# Varying a minibinder against adenosylcobinamide kinase

The target is adenosylcobinamide kinase from Clostridia: MWLITGGAYQGKLEYAMQCTGIKKEDIADGAICDIEEIMKKPMVNCFHLWIARMLKDEQDVMTLVEKIMKNNPHIVFVVDELGCGIVPINSFDRMYRETTGRICCRIASRAKCVHRVICGVGVVIKND

The starting design is a 71-residue minibinder: SSPLEREAAQRILDLARRNGLSEETLRSLRERVRSGNLHMAIIIVVQGTRDPSVRARAIAIYREYYRRKAQ

Computed backbone of the complex, before any changes:
Amino acid sequence: MWLITGGAYQGKLEYAMQCTGIKKEDIADGAICDIEEIMKKPMVNCFHLWIARMLKDEQDVMTLVEKIMKNNPHIVFVVDELGCGIVPINSFDRMYRETTGRICCRIASRAKCVHRVICGVGVVIKND
Amino acid sequence: SSPLEREAAQRILDLARRNGLSEETLRSLRERVRSGNLHMAIIIVVQGTRDPSVRARAIAIYREYYRRKAQ
């Protein structure tokens, strides 16, 4: 299991594809995919958008993420770092940022490798 | 899965075996090769080694599959 994280527009997907050789057609799109696609594919991109969709659908997102990690233990998660910039007034946005942060910590604790991508450059911050 | 995909998955397993990847990694690979799941086989090898040359060879097998599939 790998986690590839970083700010929006830092080139995370291109970096992930380069490191793994995985083609875009074999990558689940977190903006639109269902959990069954995440369970079967080697990589999920925009995982923060999938989290947002599950929160809006009032799902127990941490339980769903634990299920993904159990059933697809070699998945690569590509996810935006949230929580930079303007302090949110909206309670959903605060919950979303906190939940995404907790999920990324849980994934990182299980992952063999964690990369942070800054301007298209990957920094390995965990490599077990 | 297609015969081309199964062939590439077997090449990934042979590469991992020749390069001394762990028994846990090889067990996971054998499961994916049995089902002909190349896309999961490649990610298992990439994650199962820190050797850049083994990763590059695995990625080359996967890229060759895509070239042949597209023809």

The site on the target combines two strand residues, W2 and V76, the helix residue T20, and loops carrying M1, G21 to D26, K41, P42 and H74. Binder helix 3 lies across W2, T20, P42 and H74, while helix 4 follows the loop bearing the charged K23, E25 and D26.

All structures and changes in binding described here are computed, not measured. Each trial makes a substitution in the working design, the best one up to that point.

## Trial 1: R63->N

Binder R63, on helix 4, has no steady contact with the target. Per the model, R63->N probably enhances recognition of the target, and it is carried forward. N63 hydrogen-bonds to target K23. A neutral amide plausibly suits this lysine better than a second positive charge does.

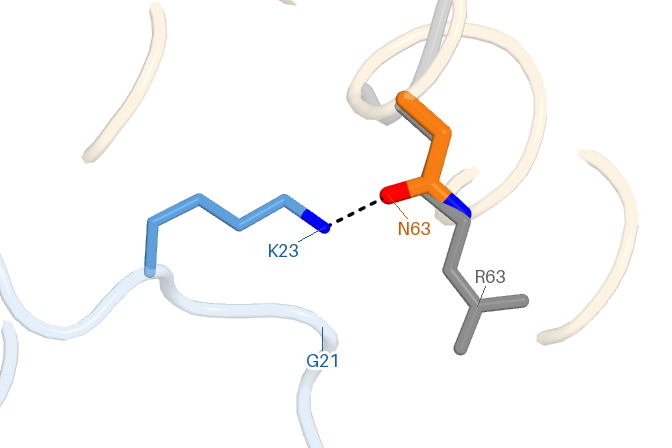
R63->N near target G21 and K23, with the old side chain gray, the new one orange and target residues blue. Each close-up shows one of several predicted models, with close polar atoms joined by dashes; the description keeps to bonds found in a majority of the models.

## Trial 2: Q47->S

Binder Q47, on helix 3, hydrogen-bonds to the backbone of target M1 and H74 and rests against both residues and W2. Q47->S is predicted to be highly detrimental to binding relative to the working design. The model cannot place the variant reliably. Serine is probably too short to reach both backbone partners.

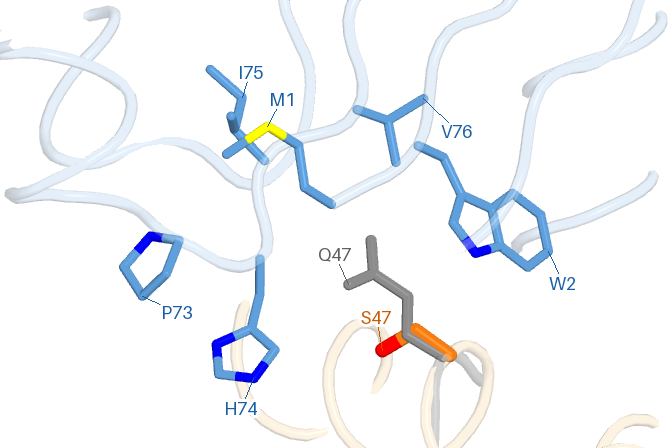
Q47->S overlaid on the earlier pose, with target M1, W2 and H74.

## Trial 3: H39->F

Binder H39, on helix 3, sits against target D26 and P42. Judged against the working design, H39->F confers greatly diminished predicted binding. No dependable complex emerges. The larger, nonpolar ring may fit poorly beside the aspartate.

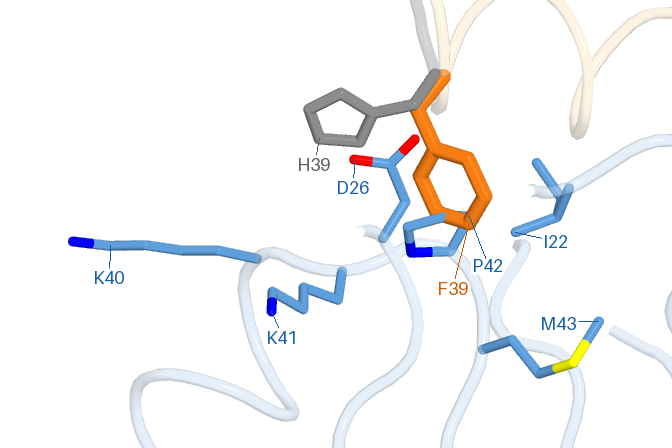
H39->F overlaid on the earlier pose, with target D26, K40 and P42.

## Trial 4: I43->H

Binder I43, on helix 3, nestles among target T20, P42 and V76. Checked in silico, I43->H looks like a major downgrade. The binder's position becomes uncertain, perhaps because a flat, polar ring matches this mostly nonpolar patch in neither shape nor chemistry.

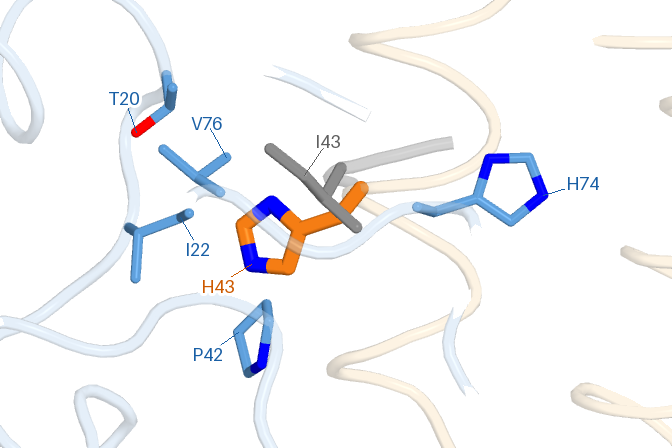
I43->H with target T20, P42 and V76.

## Trial 5: Q47->F

An aromatic ring replaces the binder glutamine that bridges the backbone of target M1 and H74. Introducing Q47->F sharply lowers predicted affinity. The model finds no convincing arrangement for the pair. Phenylalanine's side chain cannot form those hydrogen bonds, and its bulk may add crowding.

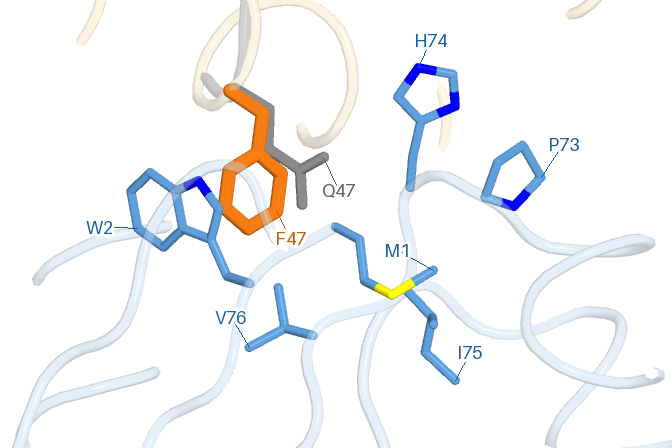
Q47->F overlaid on the earlier pose, with target M1, W2 and H74.

## Trial 6: Q47->I

Binder Q47, in contact with target M1, W2 and H74, now gives way to a branched hydrocarbon. Per the model, Q47->I probably impairs recognition severely. The binder adopts a different pose, with I47 against target A52, R53, K56 and F92. The move suggests that glutamine's hydrogen bonds help hold the binder at its original site.

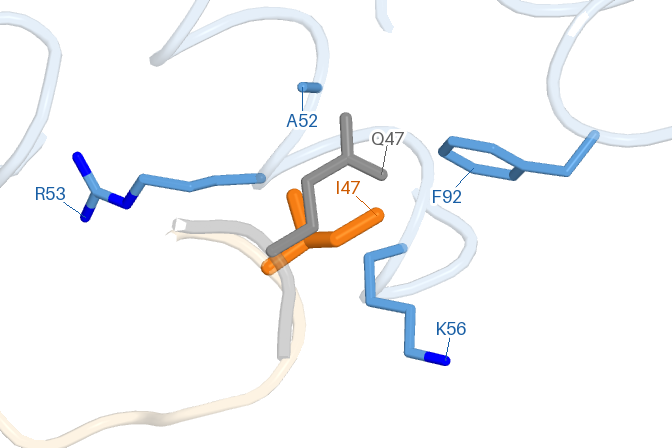
Q47->I with target A52, R53, K56 and F92, the old binder overlaid on the new pose.

## Trial 7: I42->L

Binder I42, on helix 3, only grazes target T20 and I22. Relative to the working design, I42->L is predicted to benefit binding, and it is kept alongside N63.

L42 settles against target I22. Binder H39 and Y62 gain hydrogen bonds to the backbone of target K40 and K23, respectively, while packing is lost between binder R50 and target N127 and between binder Y62 and target G21. Leucine branches one carbon farther from the backbone than isoleucine, which may let it reach I22 and subtly reseat the binder.

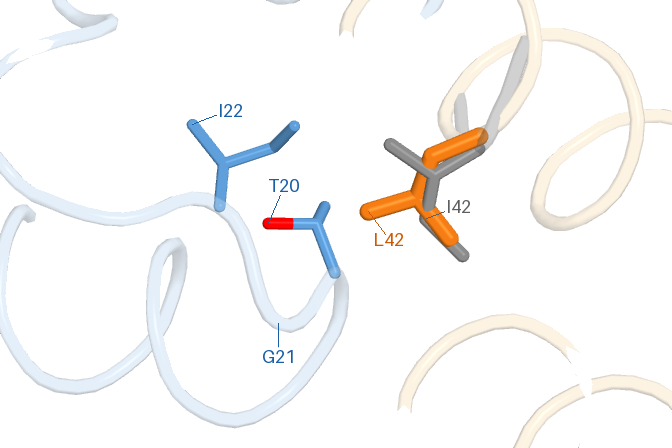
I42->L with target T20, G21 and I22.

## Trial 8: Y62->R

Binder Y62, on helix 4, lies against target I22 and K23 and hydrogen-bonds to D26 and the K23 backbone. Judged against the working design, Y62->R confers much weaker modelled binding.

R62 bonds to the backbone of target G21 instead and brings its positive charge close to K23. Binder H39 and L42 pick up contacts, but the hydrogen bonds from H39 to target K40 and from N63 to target K23 disappear. Charge repulsion and the loss of tyrosine's interactions probably outweigh the gains.

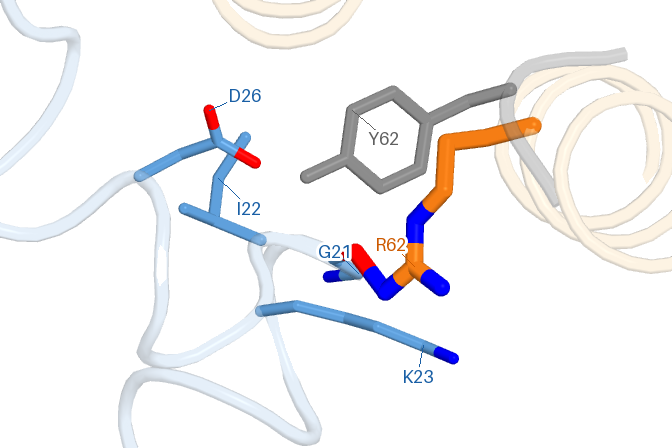
Y62->R with target G21, I22, K23 and D26.

## Trial 9: Q47->S

This substitution recurs with L42 in place, where binder Q47 still bonds to the backbone of target M1 and H74. Checked in silico, Q47->S looks like a steep downgrade. Again no reliable pose results, so the packing from L42 apparently cannot make up for glutamine's lost reach.

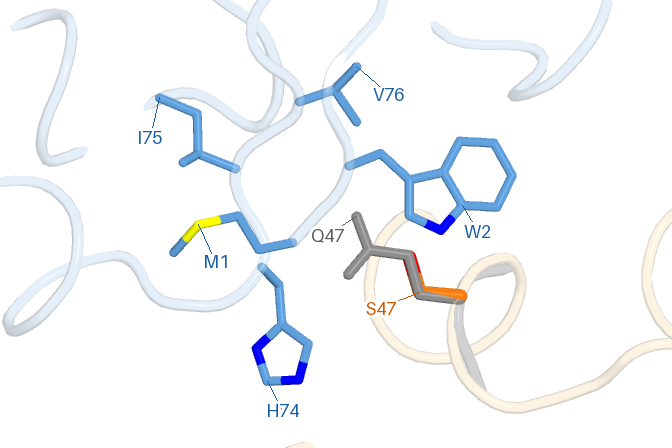
Q47->S overlaid on the earlier pose, with target M1, W2, H74 and V76.

## Trial 10: I43->M

A longer, flexible side chain replaces binder I43 against target T20, P42 and V76. Introducing I43->M greatly lowers predicted affinity.

M43 keeps those neighbors and adds target I22 and H74, while binder V46 loses touch with T20. The contacts do not explain so large a drop. Taken with the histidine result, it suggests that the patch prefers isoleucine's compact, branched shape.

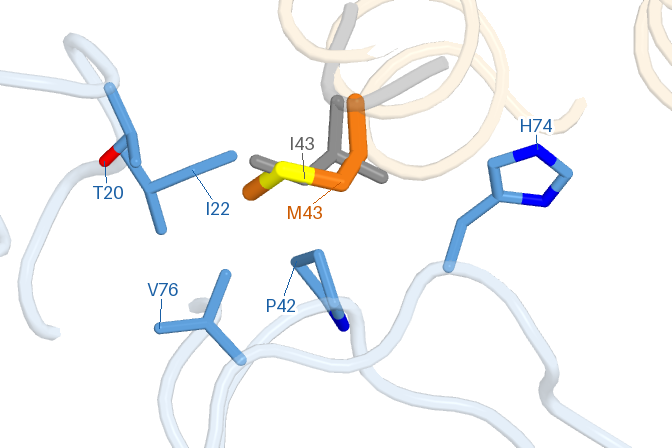
I43->M with target T20, I22, P42, H74 and V76.

## Trial 11: Y62->K

Lysine replaces the binder tyrosine that engages target I22, K23 and D26. Per the model, Y62->K probably impairs recognition by a wide margin.

Like arginine, K62 bonds to the backbone of target G21 and sits near the positive K23. Binder N63 loses its bond to K23, and binder H39 trades its bond to target K40 for one to D26. The parallel suggests that a cation is a poor substitute for the ring and hydroxyl here.

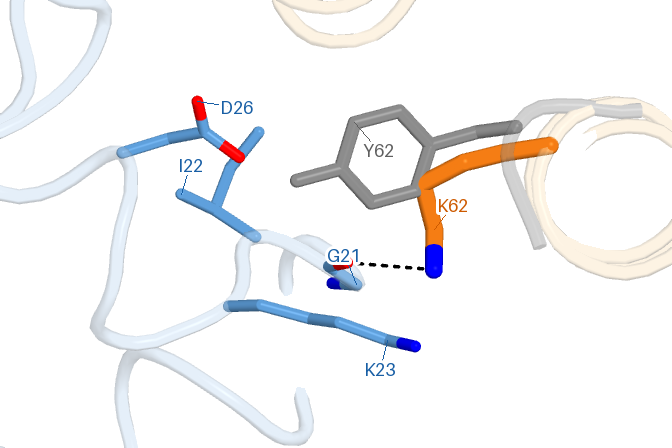
Y62->K with target G21, I22, K23 and D26.

## Trial 12: V46->R

Binder V46, on helix 3, touches target W2 and T20. V46->R is expected to be strongly detrimental to binding relative to the working design. The model yields no trustworthy placement, possibly because a long, charged side chain cannot fit where valine meets the tryptophan.

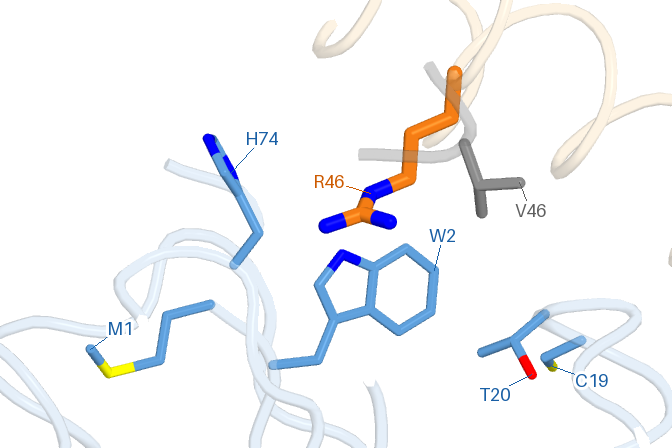
V46->R with target W2, C19 and T20.

## Trial 13: H39->A

Binder H39 now hydrogen-bonds to the backbone of target K40 as well as touching D26 and P42. Judged against the working design, H39->A confers improved predicted binding, and it joins L42 and N63.

A39 still touches D26 and P42. Binder N37 takes over the bond to the K40 backbone, binder M40 rests against target K40, and binder R32 bonds to the backbone of target N71. Binder V46 loses contact with target T20, and binder R50 loses its bond to target N127. Space may be tight here: a smaller residue could let its neighbors approach, which would also fit the phenylalanine result.

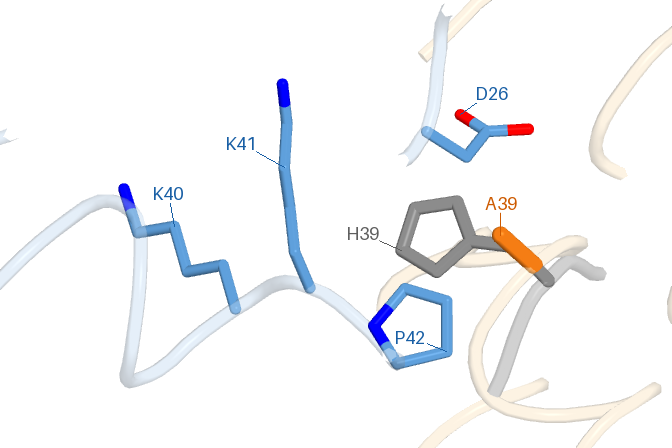
H39->A with target D26, K40, K41 and P42.

## Trial 14: S28->E

Binder S28, on helix 2, makes only glancing contact with target H74. Checked in silico, S28->E looks like a wash, and the working design keeps serine.

E28 leans on H74 and hydrogen-bonds to it, and binder Q47 gains a bond to the same histidine. However, binder R32 loses its bond to target N71, so gains and losses may cancel.

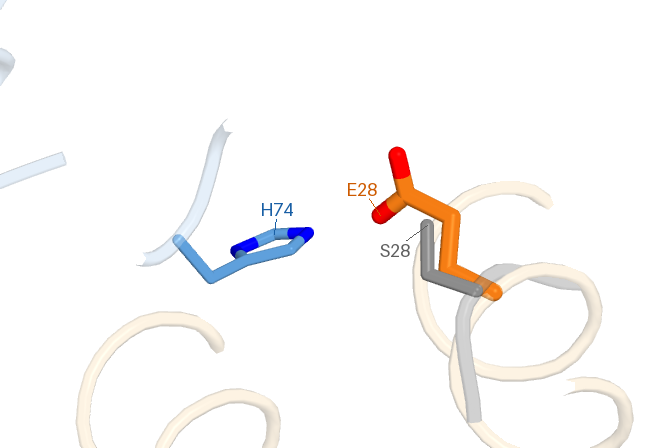
S28->E with target H74.

## Trial 15: Q47->H

Binder Q47 continues to bridge the backbone of target M1 and H74 while resting on W2 and H74. Introducing Q47->H lowers predicted affinity, and glutamine stays.

H47 retains that packing and the H74 backbone bond, but bonds to W2 in place of M1. Partial mimicry of glutamine may explain why the penalty is milder than for serine, phenylalanine or isoleucine, although those were tried in earlier working designs.

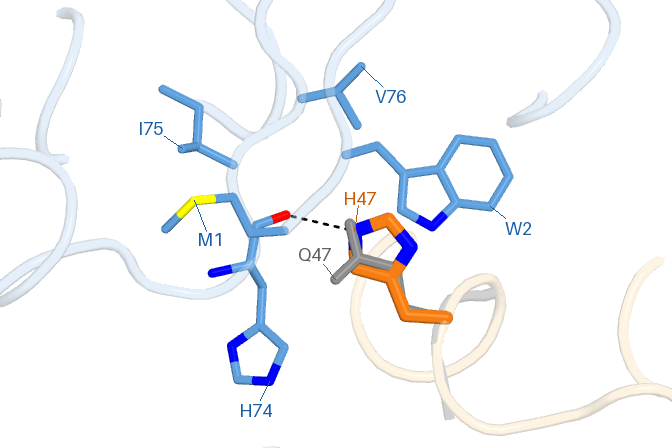
Q47->H with target M1, W2 and H74.

## Trial 16: I44->V

Binder I44, on helix 3, lies against target H74. Relative to the working design, I44->V is predicted to be about neutral for binding, and it is not adopted.

V44 still reaches H74, suggesting that isoleucine's extra carbon matters little. Binder R32 and M40 lose contact with target N71 and N72, respectively, at no evident cost.

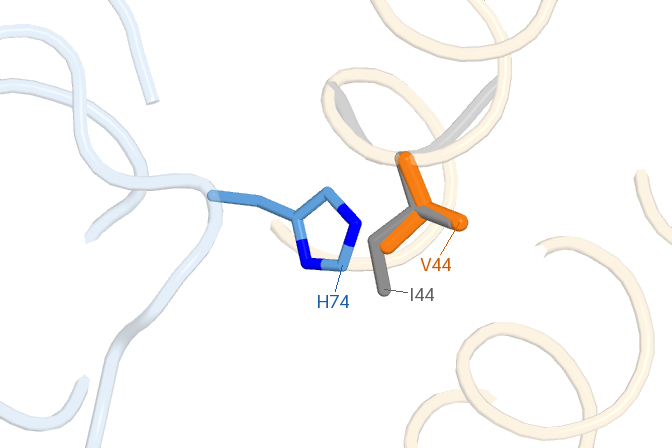
I44->V with target H74.

## The resulting design

The best design of the series carries H39->A, I42->L and R63->N, and is predicted to bind far better than the starting design.

Its sequence is: SSPLEREAAQRILDLARRNGLSEETLRSLRERVRSGNLAMALIIVVQGTRDPSVRARAIAIYNEYYRRKAQ

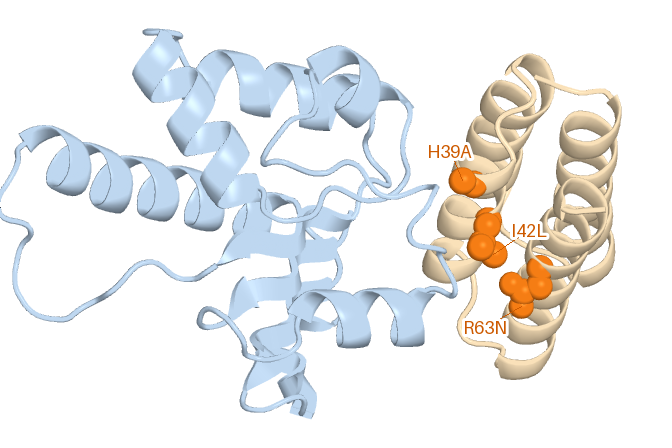
The whole final complex, with the target pale blue, the binder pale orange and the side chains from H39->A, I42->L and R63->N as orange spheres.

## What this target wants from a binder

On binder helix 3, the predictions favor closely fitted nonpolar side chains beside a polar anchor. That anchor is Q47, whose amide reaches the backbone of target M1 and H74 and which no tested replacement matches. The nonpolar face does best with isoleucine at 43 against target T20, P42 and V76, valine at 46 against W2, leucine at 42 against I22, and a small alanine at 39 beside D26 and P42.

On helix 4, they favor uncharged hydrogen-bonding groups: tyrosine at 62 for target D26 and the K23 backbone, and asparagine at 63 for the K23 side chain. Binder positions 28 and 44 appear more tolerant, on the evidence of one substitution each.

The predictions disfavor positive charge near target K23, a bulky nonpolar ring at binder position 39, histidine or methionine at 43, and a long, charged side chain at 46. Throughout, fit and chemistry appear to matter more than simply touching more of the target.